Student: The target is the large ribosomal subunit protein uL18 from Mycoplasmoidaceae: MKRINFSRAKQRALRAKRLHVKIRNLQLAANKPVLVITKTNAHIWAQLICYNKNITLASSSSVQLDLQNGNKDNARLVGVDIAKKALAQGFKQVIFNKNGAKYHGRIKALADAAREAGLEF

The starting binder is a nanobody, numbered sequentially along its chain: DVQLVESGGGLVQPGGSLRLSCAASESIAGMPLLAWYRQGPGEQRELVAVIASSGSRLYADSVKGRFTISRDNAKNMVYLLMSNLRPEDTAVYYCNRGLIGPWGQGTQVTVSS

Predicted starting complex, target first:
């Protein structure tokens, strides 16, 4: 194991912190909640967060929906669910945070379904 | 431009059952999501159930355990089996792909004693 791997972990953490500050500042300026997507090999989560109040407004996940995994089809269902919950609380326009991941695959499937269900970002 | 036509609605007593059908003008096999919505009197349209191409399903909390969505790709049909119906299930029911319009005429379900 090389110290290069440890240095890369520190670089990832620093980038994540900078992105979080940037998104928080955008949320504060736009007065919009942030849709944050987190995934693992096994599952996918979506959270609607209001950073200026430091609260989670809504959440959904392939775990919460009792789905076997977080594949593309199940990510679409998570997208539908988080959009439904957000709209029920009157939040239509949000800031999308894919947590540094590329916009494709499971994240794209979740985001497309959320938009189709009425969420704007 | 896919046409989706709902049918199977009607008047039913509380506790009763109905099976709604949705006929598609094109193959549904490639549609990643198919869904049922409903709109009650003076209410906004709300999601009832979704089925993915894999068969994974999502239900509104108000219908979970009572309604079952299914799809038959060979017949280009989507179904909603409604059991233990309640007066609050009274609505026009709509079938849709992709969760946004265009919307069909819908099928009226009325649950009344």
């Amino acid at each position: 194991m090389k110290r290069i791997n440890f240095s890369r972990a520190k670089q990832r953490a620093l980038r994540a912190k900078r992105l979080h500050v940037k998104i928080r500042n955008l949320q504060l300026a736009a007065n919009k909640p942030v849709l944050v997507i987190t995934k693992t090999n096994a599952h996918i989560w979506a959270q609607l967060i209001c950073y200026n109040k430091n609260i989670t407004l809504a959440s959904s996940s392939s775990v919460q929906l009792d789905l076997q995994n977080g594949n593309k089809d199940n990510a679409r269902l998570v997208g539908v669910d988080i959009a439904k919950k957000a709209l029920a609380q009157g939040f239509k326009q949000v800031i999308f945070n894919k947590n540094g991941a590329k916009y494709h695959g499971r994240i794209k499937a979740l985001a497309d379904a959320a938009r189709e269900a009425g969420l704007e970002f | 431009d896919v046409q989706l036509v709902e049918s199977g609605g009607g008047l039913v007593q509380p506790g009763g059952s109905l099976r709604l059908s949705c006929a598609a003008s094109e193959s549904i096999a490639g549609m990643p999501l198919l869904a049922w919505y409903r709109q009650g009197p003076g209410e906004q349209r709300e999601l009832v159930a979704v089925i993915a191409s894999s068969g994974s399903r999502l239900y509104a909390d108000s219908v979970k355990g009572r309604f079952t969505i299914s799809r038959d790709n060979a017949k280009n049909m989507v179904y909603l089996l409604m059991s233990n119906l309640r007066p609050e299930d009274t609505a026009v029911y709509y079938c849709n792909r992709g969760l946004i319009g265009p919307w069909g005429q819908g099928t009226q379900v009325t649950v009344s004693s």

Tutor: All structures and binding effects here are computed, not measured, and may be mistaken.

Student: What happens to predicted binding with the binder mutations L33->W and S56->G?

Tutor: It likely goes down. In CDR1, L33 rests against target R76; in CDR2, S56 hydrogen-bonds to target N74. The candidate has no reliable placement. Tryptophan may crowd the site and glycine loses the hydroxyl, but their effects can't be separated.

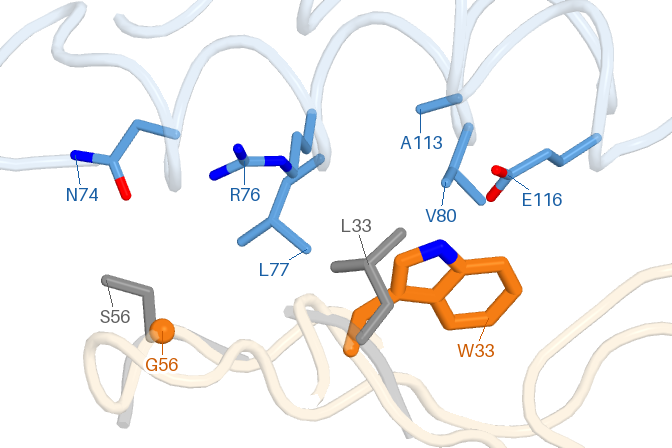
L33->W and S56->G overlaid on the earlier pose near target N74 and R76, with old side chains gray, new ones orange and target residues blue. Each close-up shows one of several predicted models, with close polar atoms joined by dashes; the text follows the consensus of the predictions, so the two can differ.

Student: How does S53->E compare with the starting design in affinity?

Tutor: It is predicted to outperform it, and becomes the template we build on. S53 in CDR2 hydrogen-bonds to target D73, whereas glutamate only grazes it. Trading a hydrogen bond for a like charge doesn't explain the gain.

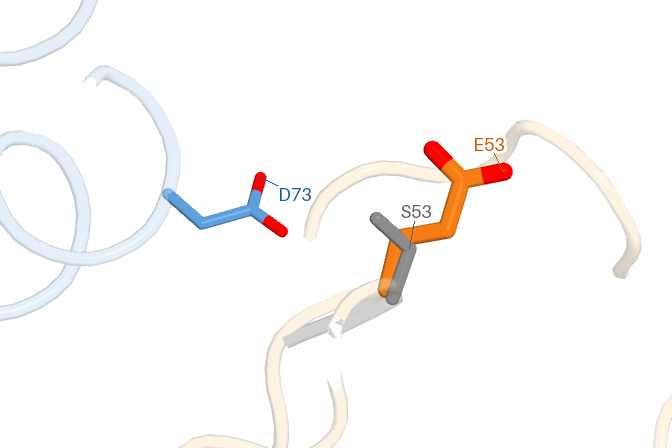
S53->E beside target D73.

Student: Following I100->L, how does the binder compare with the template?

Tutor: It is expected to bind comparably, so the template stays. I100 in CDR3 lies against target E116 and A117. Leucine, similarly sized and nonpolar, keeps only E116, at no evident cost.

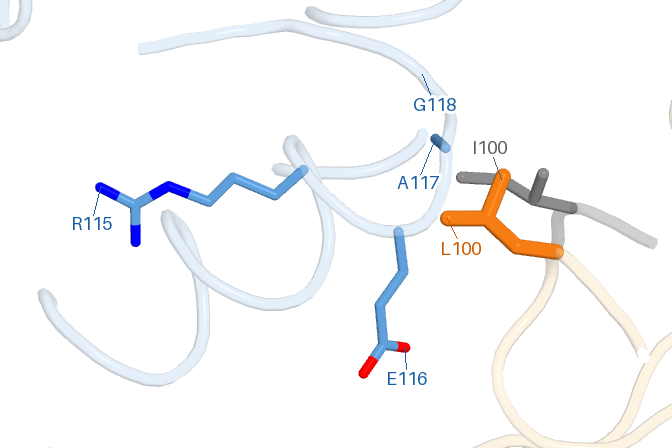
I100->L near target E116 and A117.

Student: A52->L with E53->Y: keep or toss?

Tutor: Toss; predicted binding worsens greatly. A52 sits against target D73, which E53 brushes, and the candidate's position becomes uncertain. Two larger side chains may overfill this part of CDR2.

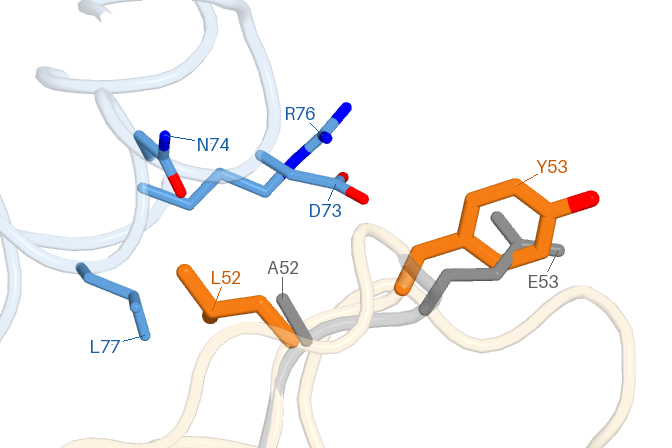
A52->L and E53->Y overlaid on the earlier pose near target D73 and L77.

Student: Does G98->N bind less or more avidly than the template?

Tutor: Less avidly, the predictions say. Glycine and asparagine alike make only glancing contact with target E116, so contacts don't explain it. CDR3 may need glycine's backbone freedom here.

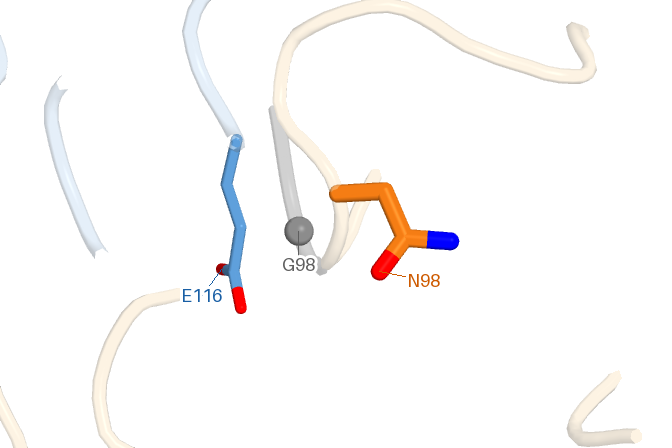
G98->N near target E116.

Student: Do V50->L and L58->M make the association less stable?

Tutor: Yes, the modelled association is less stable. In CDR2, V50 meets target L77, and L58 meets L65, V80 and D81. The new residues retain these, with L50 adding V80 and M58 adding L77. More nonpolar contact evidently needn't mean a better fit.

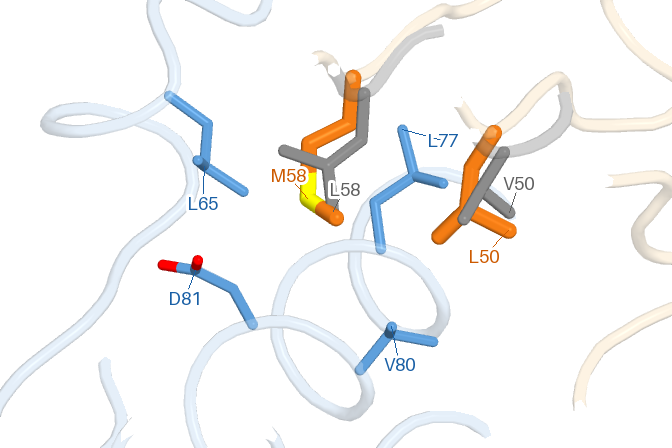
V50->L and L58->M against target L65, L77, V80 and D81.

Student: What happens to binding with P32->T and L33->R?

Tutor: It likely drops sharply. Both original CDR1 residues lean on target R76, and the candidate finds no dependable pose. Arginine could repel R76, though losing proline might also matter.

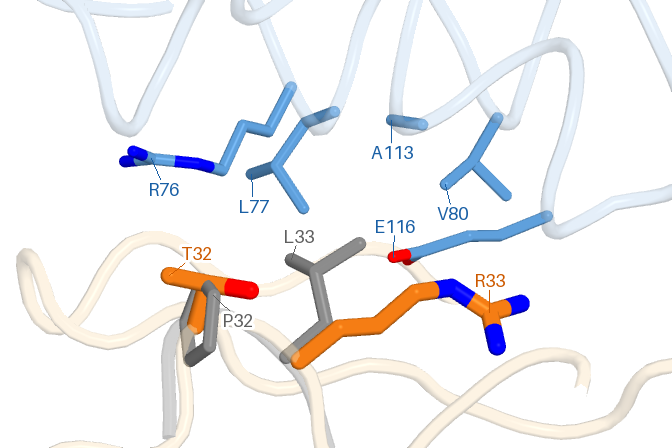
P32->T and L33->R overlaid on the earlier pose near target R76 and L77.

Student: How does the candidate with A29->S and I100->G compare in affinity?

Tutor: It outperforms the template in the predictions, and both mutations carry forward. Position 29 in CDR1 has no steady target contact either way. G100 gives up isoleucine's contact with target A117 and only skims E116. A freer CDR3 might help, but neither mutation is isolated.

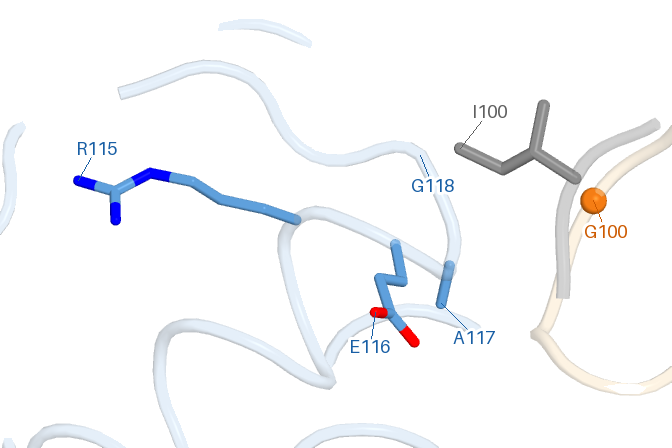
I100->G near target E116 and A117.

Student: Following E53->S and L99->E, how does the binder compare?

Tutor: It is predicted to bind far worse, with no settled placement. Position 53 returns to the less favored serine beside target D73. L99 in CDR3 nestles against target V80, A113, E116 and A117, where glutamate would plausibly suffer from nonpolar surroundings and repulsion by E116.

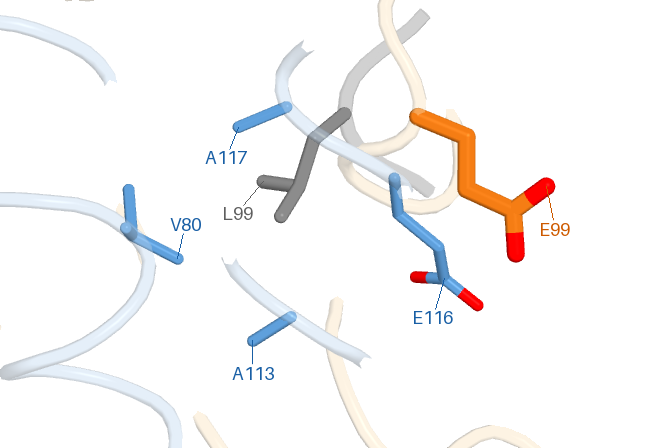
L99->E overlaid on the earlier pose near target V80, A113, E116 and A117.

Student: R57->T with L99->F: keep or toss?

Tutor: Toss; computed binding is much worse. Position 57 in CDR2 just brushes target L67 and L77 with either residue. F99 keeps V80, E116 and A117 but loses A113. The ring may fit poorly, though losing the arginine could contribute.

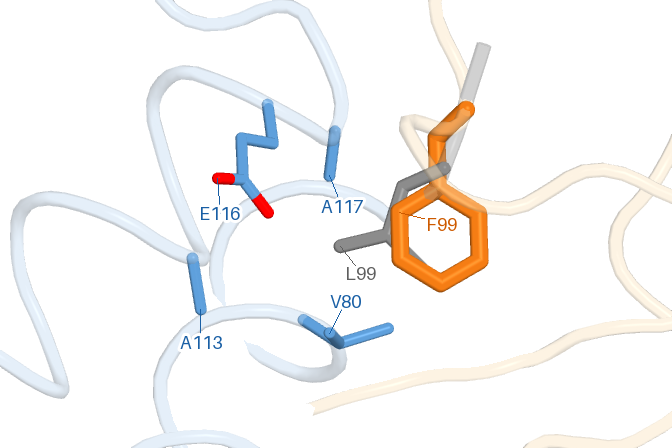
L99->F against target V80, A113, E116 and A117.

Student: With L58->W and L99->N, is binding less or more avid?

Tutor: Much less avid, by prediction, and the pose is unresolved. In the template, L58 covers target L65, L77, V80 and D81, while L99 covers the patch around A113. Tryptophan may be too broad, and asparagine too short to replace leucine's contacts.

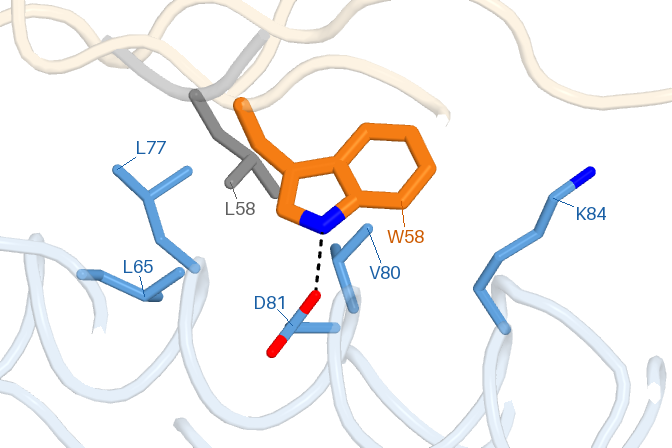
L58->W near target L65, L77, V80 and D81.

Student: Does G98->F make the association less stable?

Tutor: Yes, far less stable in the model. Where glycine hardly reaches target E116, phenylalanine presses against V80, E116 and A117. Meanwhile binder L99 loses V80, suggesting that the ring displaces its neighbor.

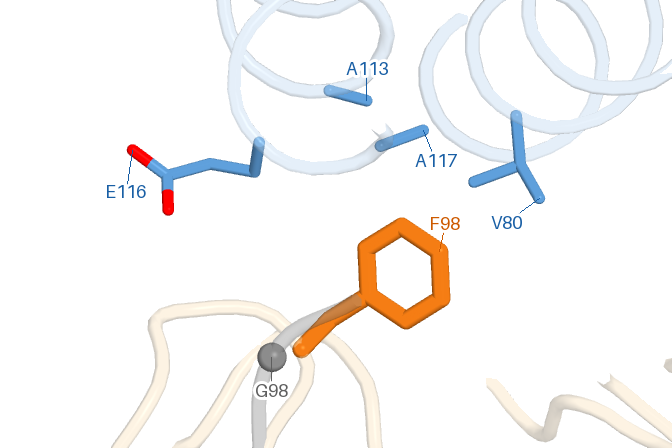
G98->F against target V80, E116 and A117.

Student: What happens to binding with L99->W?

Tutor: It likely falls steeply. Leucine's fit against target V80, A113, E116 and A117 gives way to no credible pose. As a lone mutation, this suggests that the site can't accommodate a large ring.

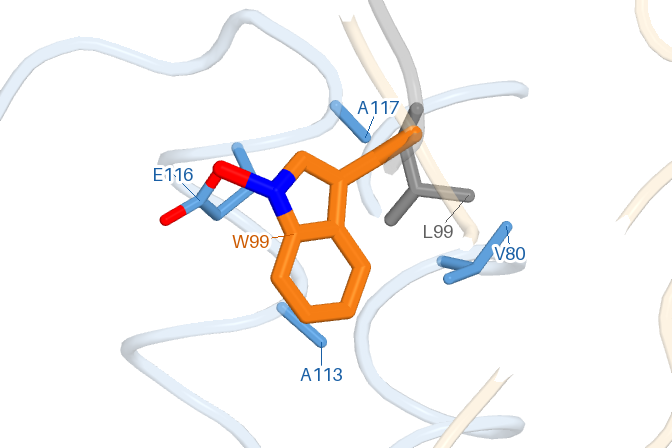
L99->W overlaid on the earlier pose near target V80, A113, E116 and A117.

Student: How does the candidate with P32->H and L99->Q compare in affinity?

Tutor: It is predicted to outperform the template, and replaces it. H32 keeps proline's contact with target R76 and adds a hydrogen bond. Q99 retains A117 but gives up V80 and A113, and its backbone hydrogen-bonds to the backbone of E116. Glutamine, uncharged and longer than asparagine, may suit this spot, though the gain belongs to the pair.

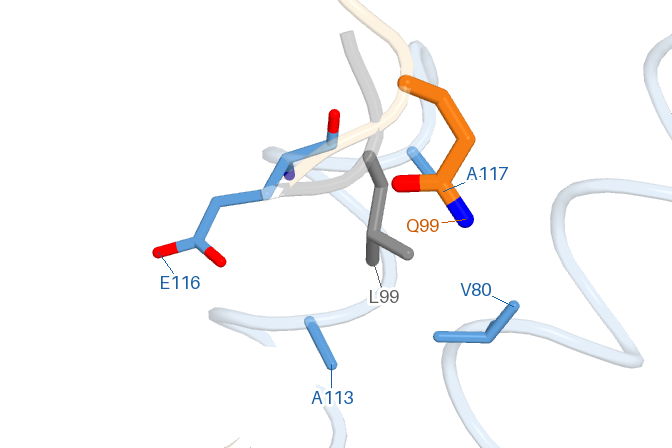
L99->Q near target V80, A113, E116 and A117.

Student: Following L58->I, how does the binder compare?

Tutor: It is expected to bind better, making it the new template. By now L58 rests only on target L65, whereas isoleucine reaches L77 too. Binder A52 also gains L77, and G100 forms a backbone-to-backbone hydrogen bond with E116, while Q99 loses A117. Isoleucine's branching near the backbone may seat the whole binder better.

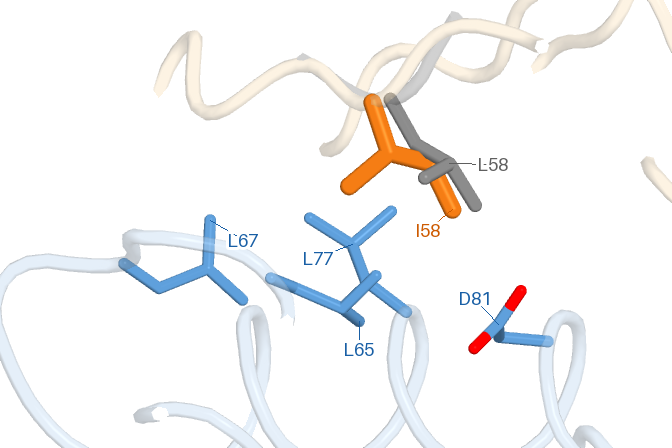
L58->I near target L65 and L77.

Student: G98->Y: keep or toss?

Tutor: Toss; predicted binding worsens greatly. Glycine lightly touches target E116 and A117, and with tyrosine the binder can't be placed reliably. As with phenylalanine, the loop probably lacks room.

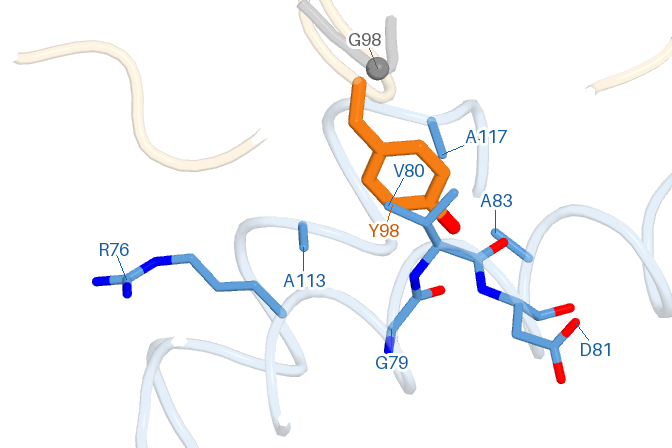
G98->Y overlaid on the earlier pose near target V80, A113 and A117.

Student: With A52->Y and G98->N, is binding less or more avid?

Tutor: Far less avid in the predictions, with no trustworthy pose. A52 fits against target D73 and L77, where tyrosine probably crowds. Asparagine at 98, near E116 and A117, already hurt on its own, so both may contribute.

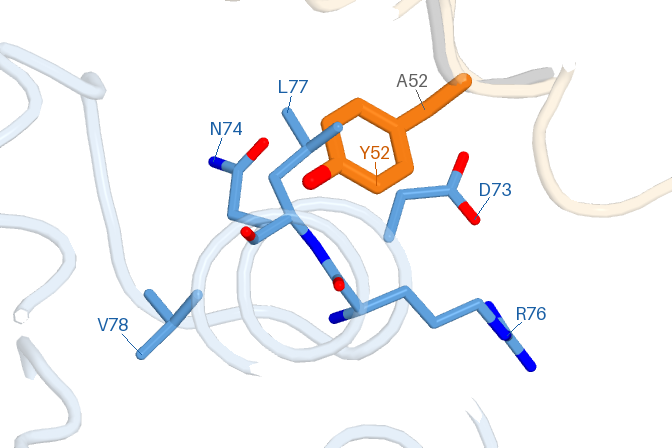
A52->Y overlaid on the earlier pose near target D73 and L77.

Student: Which design is best overall?

Tutor: The one carrying A29->S, P32->H, S53->E, L58->I, L99->Q and I100->G. It is predicted to bind far better than the start, with moderate confidence in its interface.

Its sequence is: DVQLVESGGGLVQPGGSLRLSCAASESISGMHLLAWYRQGPGEQRELVAVIAESGSRIYADSVKGRFTISRDNAKNMVYLLMSNLRPEDTAVYYCNRGQGGPWGQGTQVTVSS

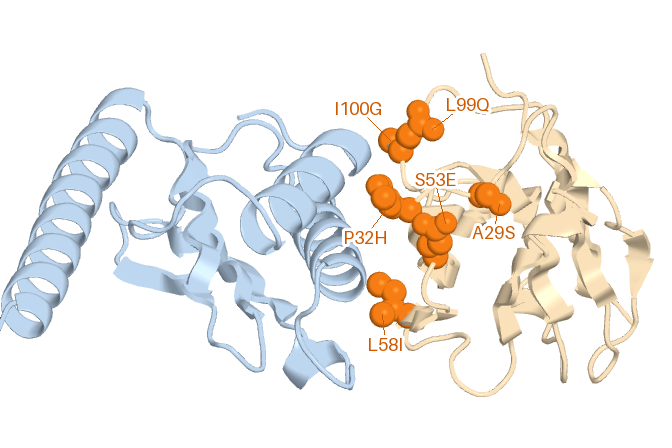
The final complex, with the target pale blue, the binder pale orange and side chains that differ from the start as orange spheres.

Student: What does this target want from a binder?

Tutor: The predictions favor modest nonpolar side chains on its largely helical surface. Binder L33, V50, A52 and I58 gather around target L77, with I58 also reaching L65 and framework L47 meeting K84. Target R76 is met by binder H32 and L33. Small hydroxyl residues supply hydrogen bonds, binder S54 to target D73 and S56 to N74, while glutamate is favored over serine at 53 for unclear reasons.

In CDR3, they favor glycine at 98 and, each introduced alongside another mutation, glutamine at 99 and glycine at 100, whose backbone bonds to target E116. They argue against aromatic rings at 98 and 99 and, less firmly because the mutations came in pairs, against extra bulk at 33, 50, 52 and 58, a positive charge at 33 or a negative one at 99.